Target, a DUF7674 family protein from Gammaproteobacteria (possibly a single domain of it): MINRNEMMGPLLTVCPRVKPLWPAFLEDWRDDGVALPLYLFFGDIARLVSSLYQEGCENELRDIFSVIERWCTEGDDYVREATRVGILEDLQNTNLMGPAPPLMR

Starting binder, a nanobody of 119 residues: QVQLQESGGGLVQAGGSLRLSCAASGITADIYALAWYRQTPGKQRERIAIITSIGKTYYVDSVKGRFTISRDDAKNTMYLQMNSLIPEDTAVYYCNLRMLPEGTYRHFWGRGTQVTVSS

Folding the sequences together gives this model.
């Protein structure tokens, strides 16, 4: 199962635009003494996905949604909940989740 | 050039309220998140509230329930409503803007506004 420490690696590999965001997010929260609030980062990812969709970046979108699908299917309880409440809900609020996203097939 | 201008600070009695504003100019890319920080002398700057591009918020425990962050994207302005103020809230408050201009993730900072809560 994919745990919370493992989930970001695959996304960083397939999405160059996320690469500068993740280290900056870690730096922002490293010394706060609180659990890393991944749901805030997922809001940034949802905005990025929306931008990629508007730009027609089909290959990047396909790869990103493949990672999200693995989080849903192979994630532990934390990863599956964070994905459902954190990223999928955010994507629905940006109107990117149609009847069946074609890039995920 | 991105510039941030805080306003609304000042002296207030304990139990009172203030509303801080942060106006952003020179915005050339989408804003990913906005945050308020505060700093007391001799301590590191503390992030107390953040609001994301889709409106999600986080507050540190010491201000949760008393402070409310909000944003007005049409005006490139964010706000911090501060209620039930206590002397421990005395600090310089900074606004912070997070963007990805030219593919580089960057923080932009205001100059700060002093909030002083007297007992």
């Amino acid at each position: 199962m994919i745990n919370r420490n493992e989930m970001m690696g695959p996304l960083l590999t397939v999405c160059p635009r996320v690469k500068p965001l993740w280290p900056a997010f870690l730096e922002d929260w490293r010394d706060d003494g609180v659990a890393l609030p991944l749901y805030l980062f997922f809001g940034d990812i949802a905005r990025l996905v929306s931008s990629l969709y508007q730009e027609g970046c089909e290959n990047e979108l396909r790869d990103i949604f493949s990672v999200i699908e693995r989080w849903c299917t192979e994630g532990d309880d934390y990863v599956r909940e964070a994905t459902r409440v954190g990223i999928l809900e955010d994507l629905q609020n940006t109107n990117l989740m149609g009847p069946a996203p074609p890039l995920m097939r | 050039q991105v510039q941030l201008q805080e306003s609304g600070g000042g002296l207030v009695q304990a139990g009172g309220s203030l509303r801080l504003s942060c106006a952003a100019s020179g915005i050339t890319a989408d804003i990913y998140a906005l945050a308020w920080y505060r700093q007391t002398p001799g301590k590191q700057r503390e992030r107390i509230a953040i609001i994301t591009s889709i409106g999600k918020t986080y507050y540190v425990d010491s201000v949760k329930g008393r402070f409310t962050i909000s944003r007005d994207d049409a005006k490139n302005t964010m706000y911090l409503q501060m209620n039930s103020l206590i002397p421990e809230d005395t600090a310089v408050y900074y606004c912070n803007l997070r963007m990805l201009p030219e593919g580089t993730y960057r923080h932009f900072w205001g100059r700060g506004t002093q909030v002083t809560v007297s007992s």

The site is mostly helical. It mixes nonpolar target residues such as Leu21, Trp29 and Leu40 with charged ones such as Asp28, Arg47 and Asp90, and includes Asp32 and Val34 in a loop. Numbering is sequential along each chain and follows no antibody scheme.

All structures and binding effects here are computed, not measured. Each mutant is built from the current lead and compared with it, and substitutions are always in the binder. The first lead is the starting nanobody, whose position on the target is uncertain.

## Mutant 1: positions 56, 57 and 105

We begin with tyrosine in place of Lys56 and tryptophan in place of Thr57, both in CDR2, and phenylalanine in place of Tyr105 in CDR3. None of the old residues has known contacts. Against the current lead, the predicted outcome is a loss. The added aromatic surface brings no dependable binding mode, so contacts cannot explain the decline.

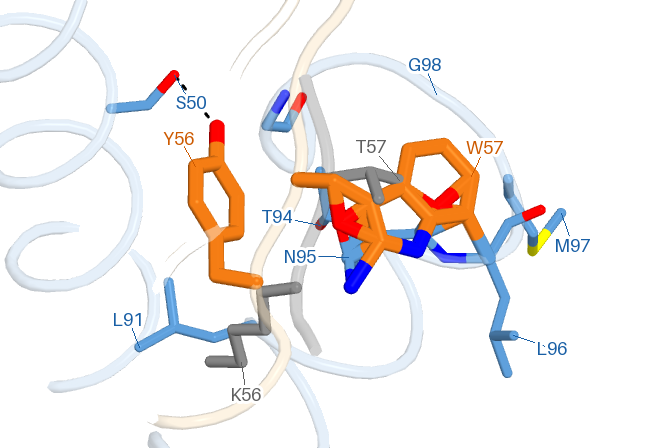
Tyr56 and Trp57 with target Leu91, Thr94 and Leu96, the old binder overlaid; old side chains are gray, new ones orange and target residues blue. In every panel, a dashed line is a polar contact in that particular model; the text counts only contacts that most of the models share.

## Mutant 2: positions 50, 103 and 105

This mutant has proline in place of Ile50 in CDR2, with serine in place of Gly103 and phenylalanine in place of Tyr105 in CDR3. Again, no earlier contacts can be assigned. The computed verdict is destabilizing for binding. Placement stays uncertain. Adding proline and removing glycine both restrict the backbone, though neither is shown to be the cause.

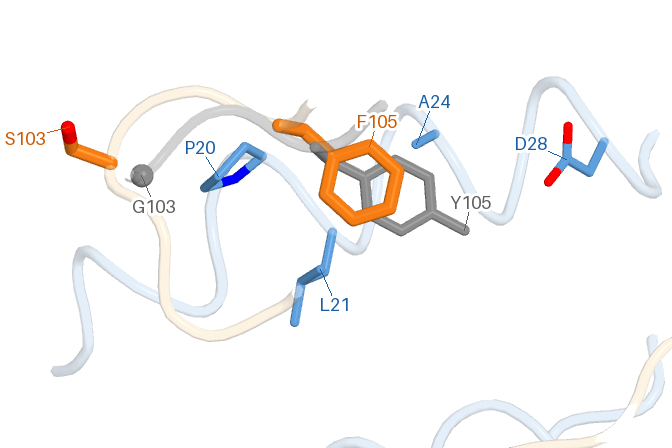
Phe105 and Ser103 with target Pro20, Leu21, Ala24 and Asp28.

## Mutant 3: positions 52, 54 and 100

CDR2 receives tryptophan in place of Thr52 and tyrosine in place of Ile54, and CDR3 methionine in place of Leu100, all at positions without established partners. With these substitutions, affinity is predicted to decrease. No reliable complex emerges, leaving the reason open.

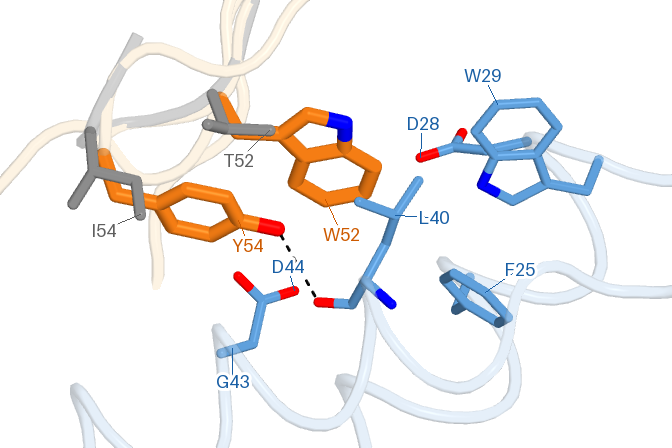
Tyr54 and Trp52 with target Trp29, Leu40 and Asp44, the old binder overlaid.

## Mutant 4: position 100

Here we put phenylalanine in place of Leu100, a CDR3 residue with no known partner. The modelled binder holds the target far more tightly than the current lead does.

A credible complex now appears, with Phe100 resting against target Pro20, Leu21 and Ala24. The broad, rigid ring probably covers this nonpolar patch better than leucine can. As the only substitution, it earns the credit, and this mutant becomes the current lead.

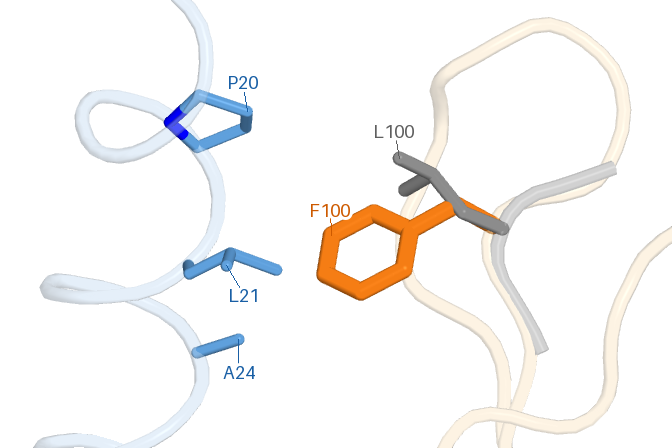
Phe100 with target Pro20, Leu21 and Ala24, the old binder overlaid.

## Mutant 5: positions 50, 54 and 58

CDR2 takes leucine in place of Ile50, leucine in place of Ile54 and arginine in place of Tyr58. Ile50 and Tyr58 lie against target Trp29, while Ile54 meets target Gly43, Arg47 and Asp90. Predicted affinity is much lower than the current lead's. The binder no longer settles in place, perhaps because both partners of Trp29 change together.

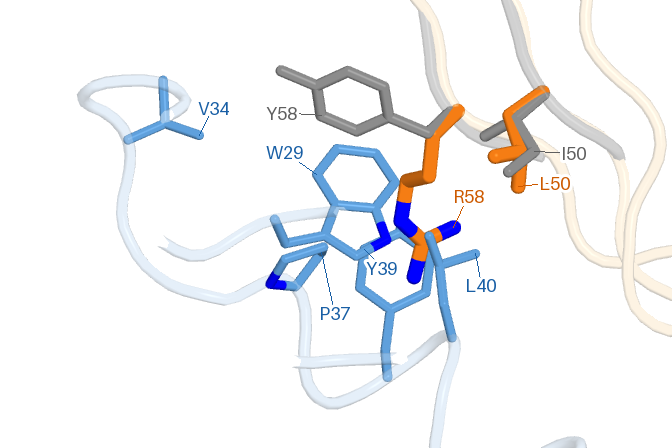
Arg58 and Leu50, overlaid on the earlier pose, with target Trp29, Tyr39 and Leu40.

## Mutant 6: positions 54, 58 and 103

Next come valine in place of Ile54, isoleucine in place of Tyr58 and tyrosine in place of Gly103. Ile54 touches target Gly43, Arg47 and Asp90, Tyr58 touches target Trp29, and Gly103 has no persistent partner. For this combination, computed binding is far lower. The docking becomes unreliable, and this mutant alone cannot separate the smaller CDR2 side chains from the larger CDR3 one.

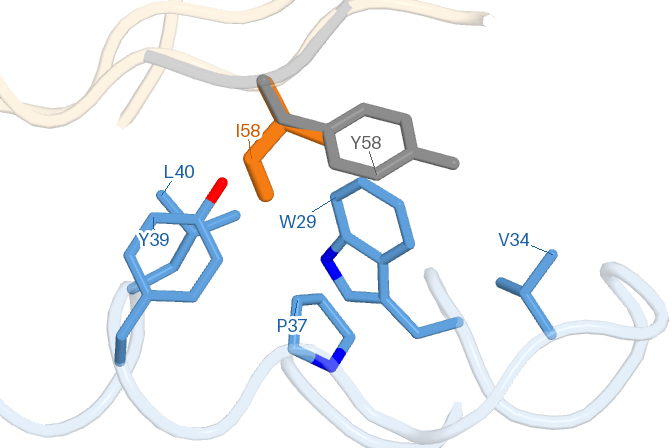
Ile58, overlaid on the earlier pose, with target Trp29, Val34 and Leu40.

## Mutant 7: positions 50, 54 and 100

Consider asparagine in place of Ile50, proline in place of Ile54 and leucine in place of Phe100. The old residues meet the target at Trp29, around Arg47 and at the Pro20 patch, respectively. The expected outcome is a large loss. No clear binding mode remains. Reversing the substitution of mutant 4 could by itself account for this.

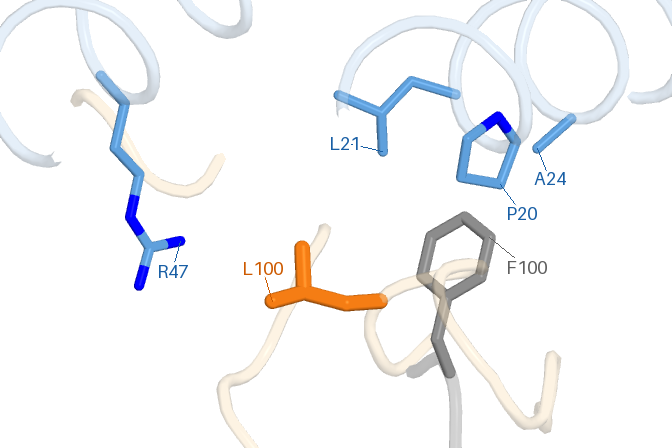
Leu100, overlaid on the earlier pose, with target Pro20, Leu21 and Ala24.

## Mutant 8: positions 53, 58 and 105

This mutant carries asparagine in place of Ser53, proline in place of Tyr58 and threonine in place of Tyr105. Ser53, in CDR2, hydrogen-bonds to target Arg47, and Tyr58 contacts target Trp29. Tyr105 lies against target Ala24 and Asp28, hydrogen-bonding to the latter. The predicted verdict is strongly destabilizing for binding. The complex loses definition, plausibly because neither proline nor threonine has a tyrosine's reach.

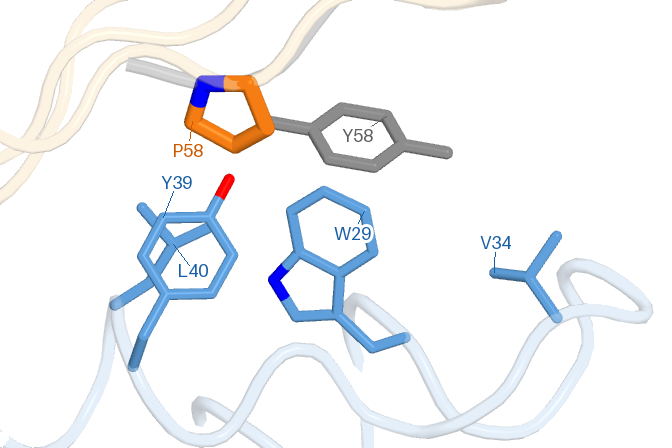
Pro58, overlaid on the earlier pose, with target Trp29, Tyr39 and Leu40.

## Mutant 9: positions 56, 100 and 105

We try histidine in place of Lys56, threonine in place of Phe100 and histidine in place of Tyr105. Lys56 forms a salt bridge with target Asp90 and a hydrogen bond to the backbone of target Tyr39; Phe100 and Tyr105 both touch target Ala24 and nearby residues. Affinity is predicted to fall sharply. New contacts cannot be assigned. Histidine, shorter and mostly uncharged, may replace lysine poorly, and threonine offers little of phenylalanine's surface.

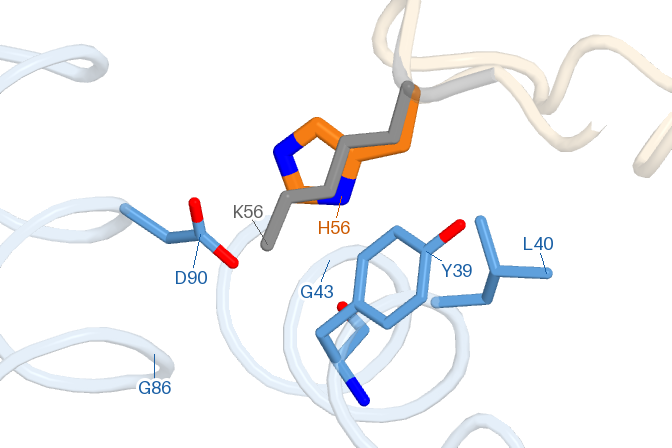
His56, overlaid on the earlier pose, with target Tyr39, Gly86 and Asp90.

## Mutant 10: positions 32, 56 and 100

Now we have threonine in place of Tyr32 in CDR1, methionine in place of Lys56 and leucine in place of Phe100. Tyr32 touches target Leu21 and hydrogen-bonds to target Asp44, Lys56 pairs with target Asp90, and Phe100 covers the Pro20 patch. The modelled binder holds on far more loosely than the current lead. Its position is unresolved. Methionine cannot form a salt bridge, but the return to Leu100 may be explanation enough.

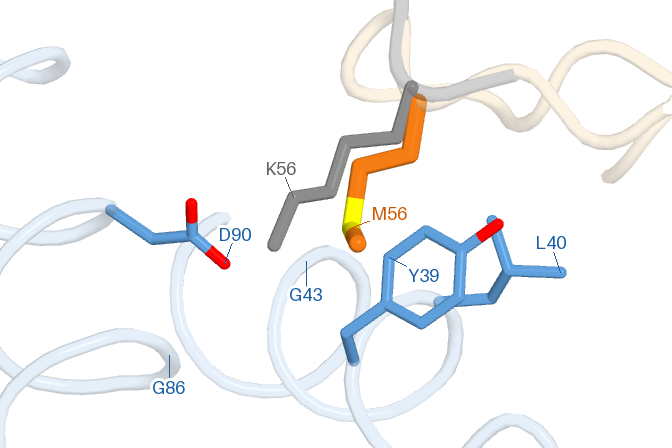
Met56, overlaid on the earlier pose, with target Tyr39, Leu40 and Asp90.

## Mutant 11: positions 52, 58 and 105

The substitutions are phenylalanine in place of Thr52, isoleucine in place of Tyr58 and methionine in place of Tyr105. The old residues contact target Leu40, Trp29, and Ala24 and Asp28, respectively. Predicted affinity is well below the current lead's. No trustworthy arrangement is found, which suggests that greater hydrophobicity does not compensate for altered shape.

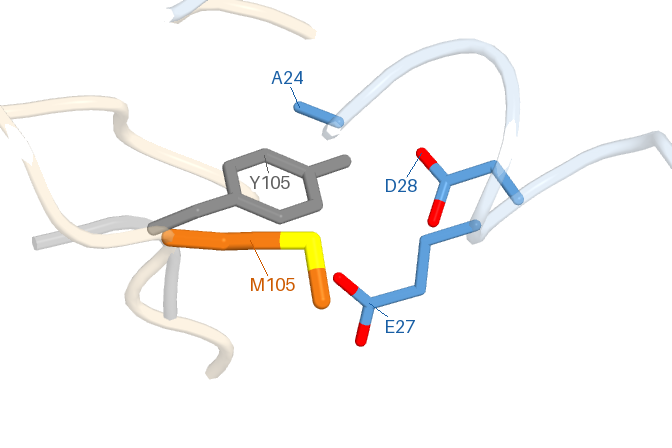
Met105, overlaid on the earlier pose, with target Ala24, Glu27 and Asp28.

## Mutant 12: positions 32, 56 and 105

This one has isoleucine in place of Tyr32, phenylalanine in place of Lys56 and serine in place of Tyr105. Each old residue has a polar link to a target aspartate: Asp44, Asp90 and Asp28, in that order. Computed binding is much lower. The docking is uncertain. Isoleucine and phenylalanine cannot make such links and serine may be too short, though their shares of the loss are unknown.

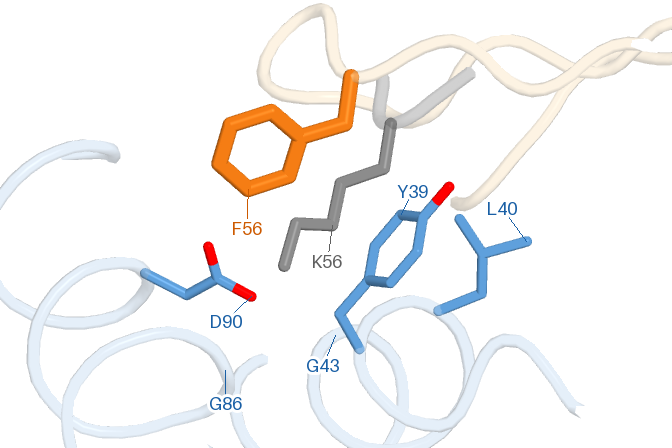
Phe56 with target Tyr39, Gly86 and Asp90.

## Mutant 13: positions 52, 58 and 105

Take serine in place of Thr52, serine in place of Tyr58 and lysine in place of Tyr105, whose present target partners are Leu40, Trp29, and Ala24 and Asp28. The predicted outcome is a heavy loss. The binder has no settled position. Lysine could in principle pair with Asp28, but all three substitutions give up nonpolar surface, which may matter more.

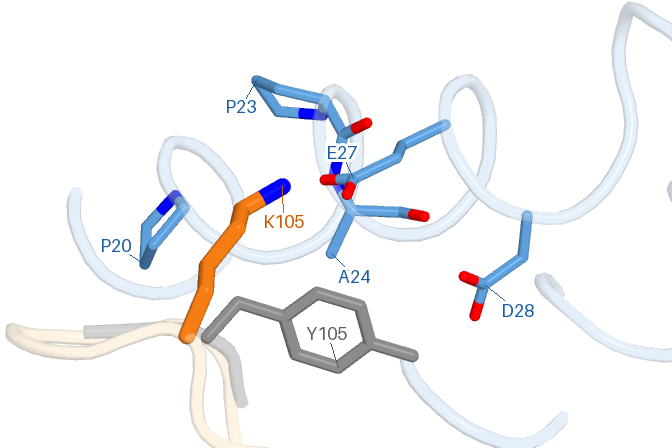
Lys105, overlaid on the earlier pose, with target Ala24, Glu27 and Asp28.

## Mutant 14: positions 32, 50 and 105

Here we use phenylalanine in place of Tyr32, tyrosine in place of Ile50 and threonine in place of Tyr105. The old tyrosines hydrogen-bond to target Asp44 and Asp28, and Ile50 touches target Trp29. The computed verdict is strongly destabilizing for binding.

The binder docks in a shifted position. Phe32 meets target Asp44 and Leu48 but has no hydroxyl to donate, Tyr50 touches target Trp29 and Leu40, and Thr105 only grazes target Pro20 and Leu21. Hydrogen bonds from binder Ser53 to target Arg47 and from the backbone of binder Thr57 to target Tyr39 also disappear. The new packing apparently cannot repay these losses.

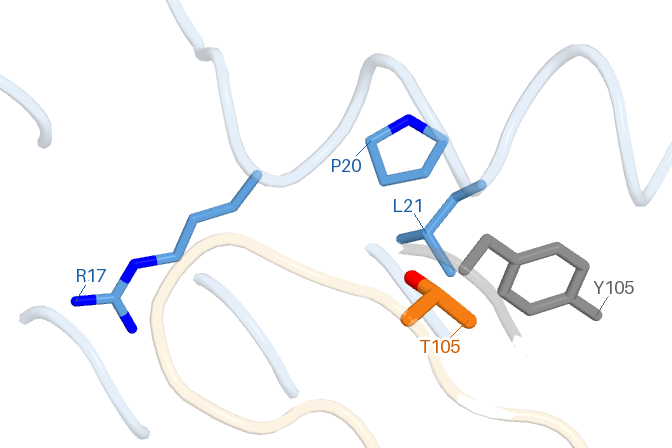
Thr105 with target Arg17, Pro20 and Leu21, the old binder overlaid.

## Mutant 15: position 58

The only substitution is isoleucine in place of Tyr58, which leans against target Trp29. Affinity is expected to decrease steeply. The defined complex is lost, probably because a short, branched side chain cannot match a flat ring against tryptophan. This substitution could suffice to explain mutants 6 and 11, and arginine, proline and serine here also accompany large predicted losses.

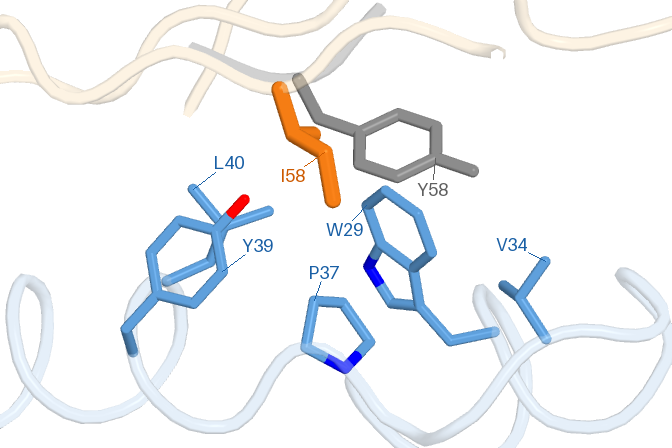
Ile58 with target Trp29, Val34 and Leu40.

## Mutant 16: position 103

We put tyrosine in place of Gly103, which makes no lasting contact with the target. The modelled binder holds on much more loosely than the current lead. It cannot be placed reliably, and no lost contact at this position explains why. With the rest of this sequence unchanged, CDR3 may struggle to accommodate the ring.

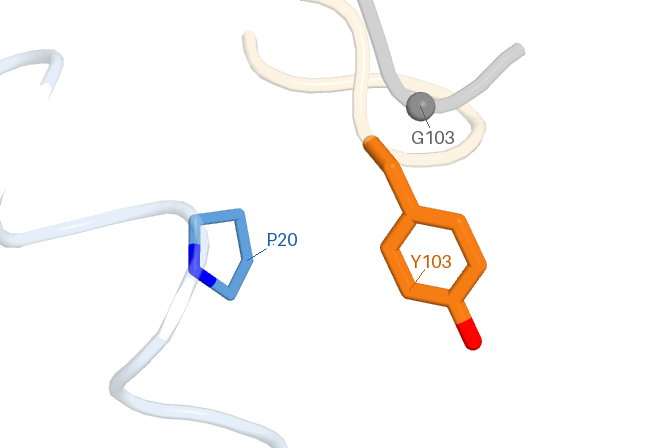
Tyr103, overlaid on the earlier pose, with target Pro20.

## Mutant 17: positions 53, 57 and 105

This mutant has histidine in place of Ser53, glutamine in place of Thr57 and aspartate in place of Tyr105. The old residues hydrogen-bond to target Arg47, Tyr39 and Asp28, respectively, Thr57 through its backbone. Predicted affinity is far lower than the current lead's. No dependable complex forms. Repulsion between the new aspartate and target Asp28 is one possible contributor.

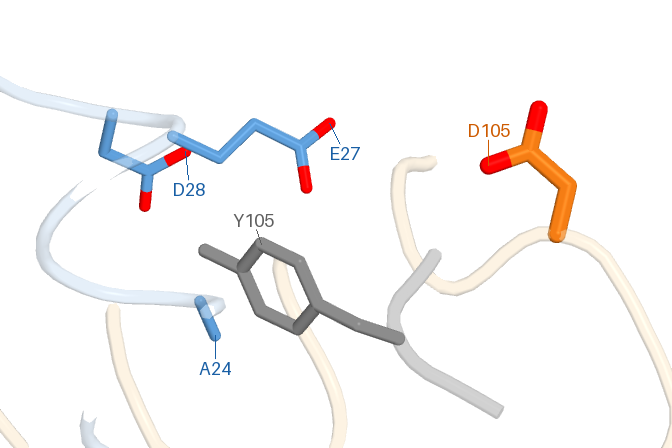
Asp105, overlaid on the earlier pose, with target Ala24, Glu27 and Asp28.

## Mutant 18: positions 54, 100 and 105

Next are lysine in place of Ile54, methionine in place of Phe100 and glutamine in place of Tyr105. Ile54 lies by target Arg47 and Asp90, while the two rings span the target from Pro20 to Asp28. Computed binding is much lower. The placement is doubtful again, perhaps because flexible chains cover the helical surface less well than rings do.

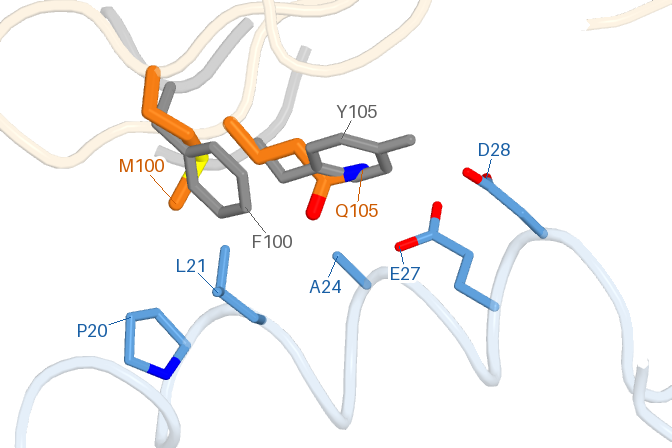
Gln105 and Met100, overlaid on the earlier pose, with target Pro20, Ala24 and Asp28.

## Mutant 19: positions 54, 103 and 106

We combine valine in place of Ile54, tyrosine in place of Gly103 and valine in place of Arg106. Ile54 touches target Gly43, Arg47 and Asp90; the two CDR3 residues have no steady partners. The predicted outcome is a gain, and this mutant becomes the current lead.

The binder shifts. Tyr103 lies against target Arg17 and Leu48 and hydrogen-bonds to target Arg17 and Glu55. Val54 retains only target Asp90, and Val106 makes no steady contact. Binder Asp30 and Tyr32 now touch target Arg47, and the binder's own framework Arg47 forms a salt bridge with target Asp28. In exchange, binder Tyr32 loses its hydrogen bond to target Asp44, and binder Ser53 leaves target Arg47.

Tyr103 alone gives a large predicted loss, so context matters. One or both valines may permit an arrangement in which the ring is useful. Mutant 6 also has Val54 and Tyr103, but it lacks Tyr58 and keeps Arg106.

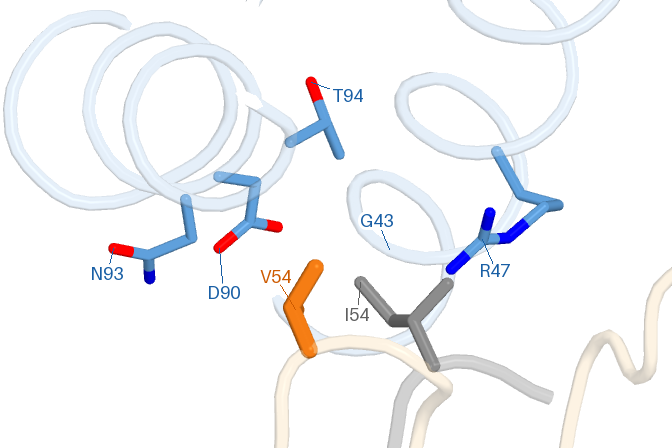
Val54 with target Gly43, Arg47 and Asp90.

## What the predictions favor

The best design overall is mutant 19, carrying Val54, Phe100, Tyr103 and Val106. It is predicted to bind far better than the starting nanobody, with a moderately confident interface.

Final sequence: QVQLQESGGGLVQAGGSLRLSCAASGITADIYALAWYRQTPGKQRERIAIITSVGKTYYVDSVKGRFTISRDDAKNTMYLQMNSLIPEDTAVYYCNLRMFPEYTYVHFWGRGTQVTVSS

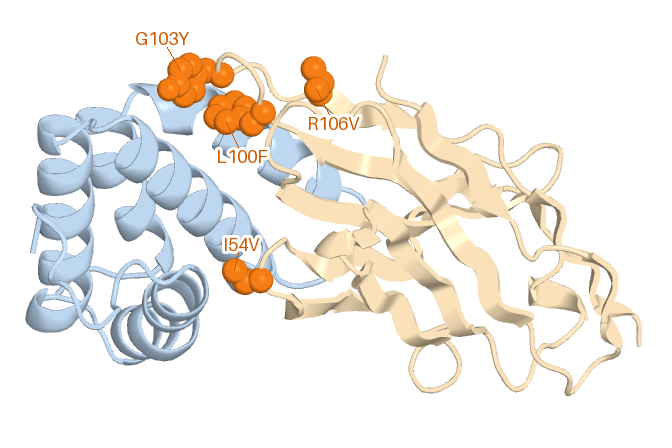
The whole final complex, with the target pale blue, the binder pale orange and side chains that differ from the start as orange spheres.

The predictions favor aromatic rings on the target's nonpolar surfaces. The firmest evidence, from single substitutions, is for binder Phe100, finally against target Pro20, Leu21 and Leu48, and binder Tyr58, against target Trp29 and Leu40. Binder Tyr32 and Tyr105 add cover around target Leu21, and Thr52 touches target Leu40, though these positions change only in combination with others.

Positive side chains appear to suit the target's acidic residues. Binder Lys56 pairs with target Glu89 and Asp90, binder Arg47 with target Asp28 and Asp32, and binder Arg98 with target Asp28. Hydrogen bonds from binder Asp30 to target Ser51 and from the backbone of binder Thr57 to target Tyr39 complete the polar edge.

The predictions argue against replacing the rings at 58 and 100 with aliphatic side chains and, less directly, against removing the charge at 56 or the tyrosines at 32 and 105. They favor tyrosine at 103 only in company, here with valines at 54 and 106, so avoid adding it alone.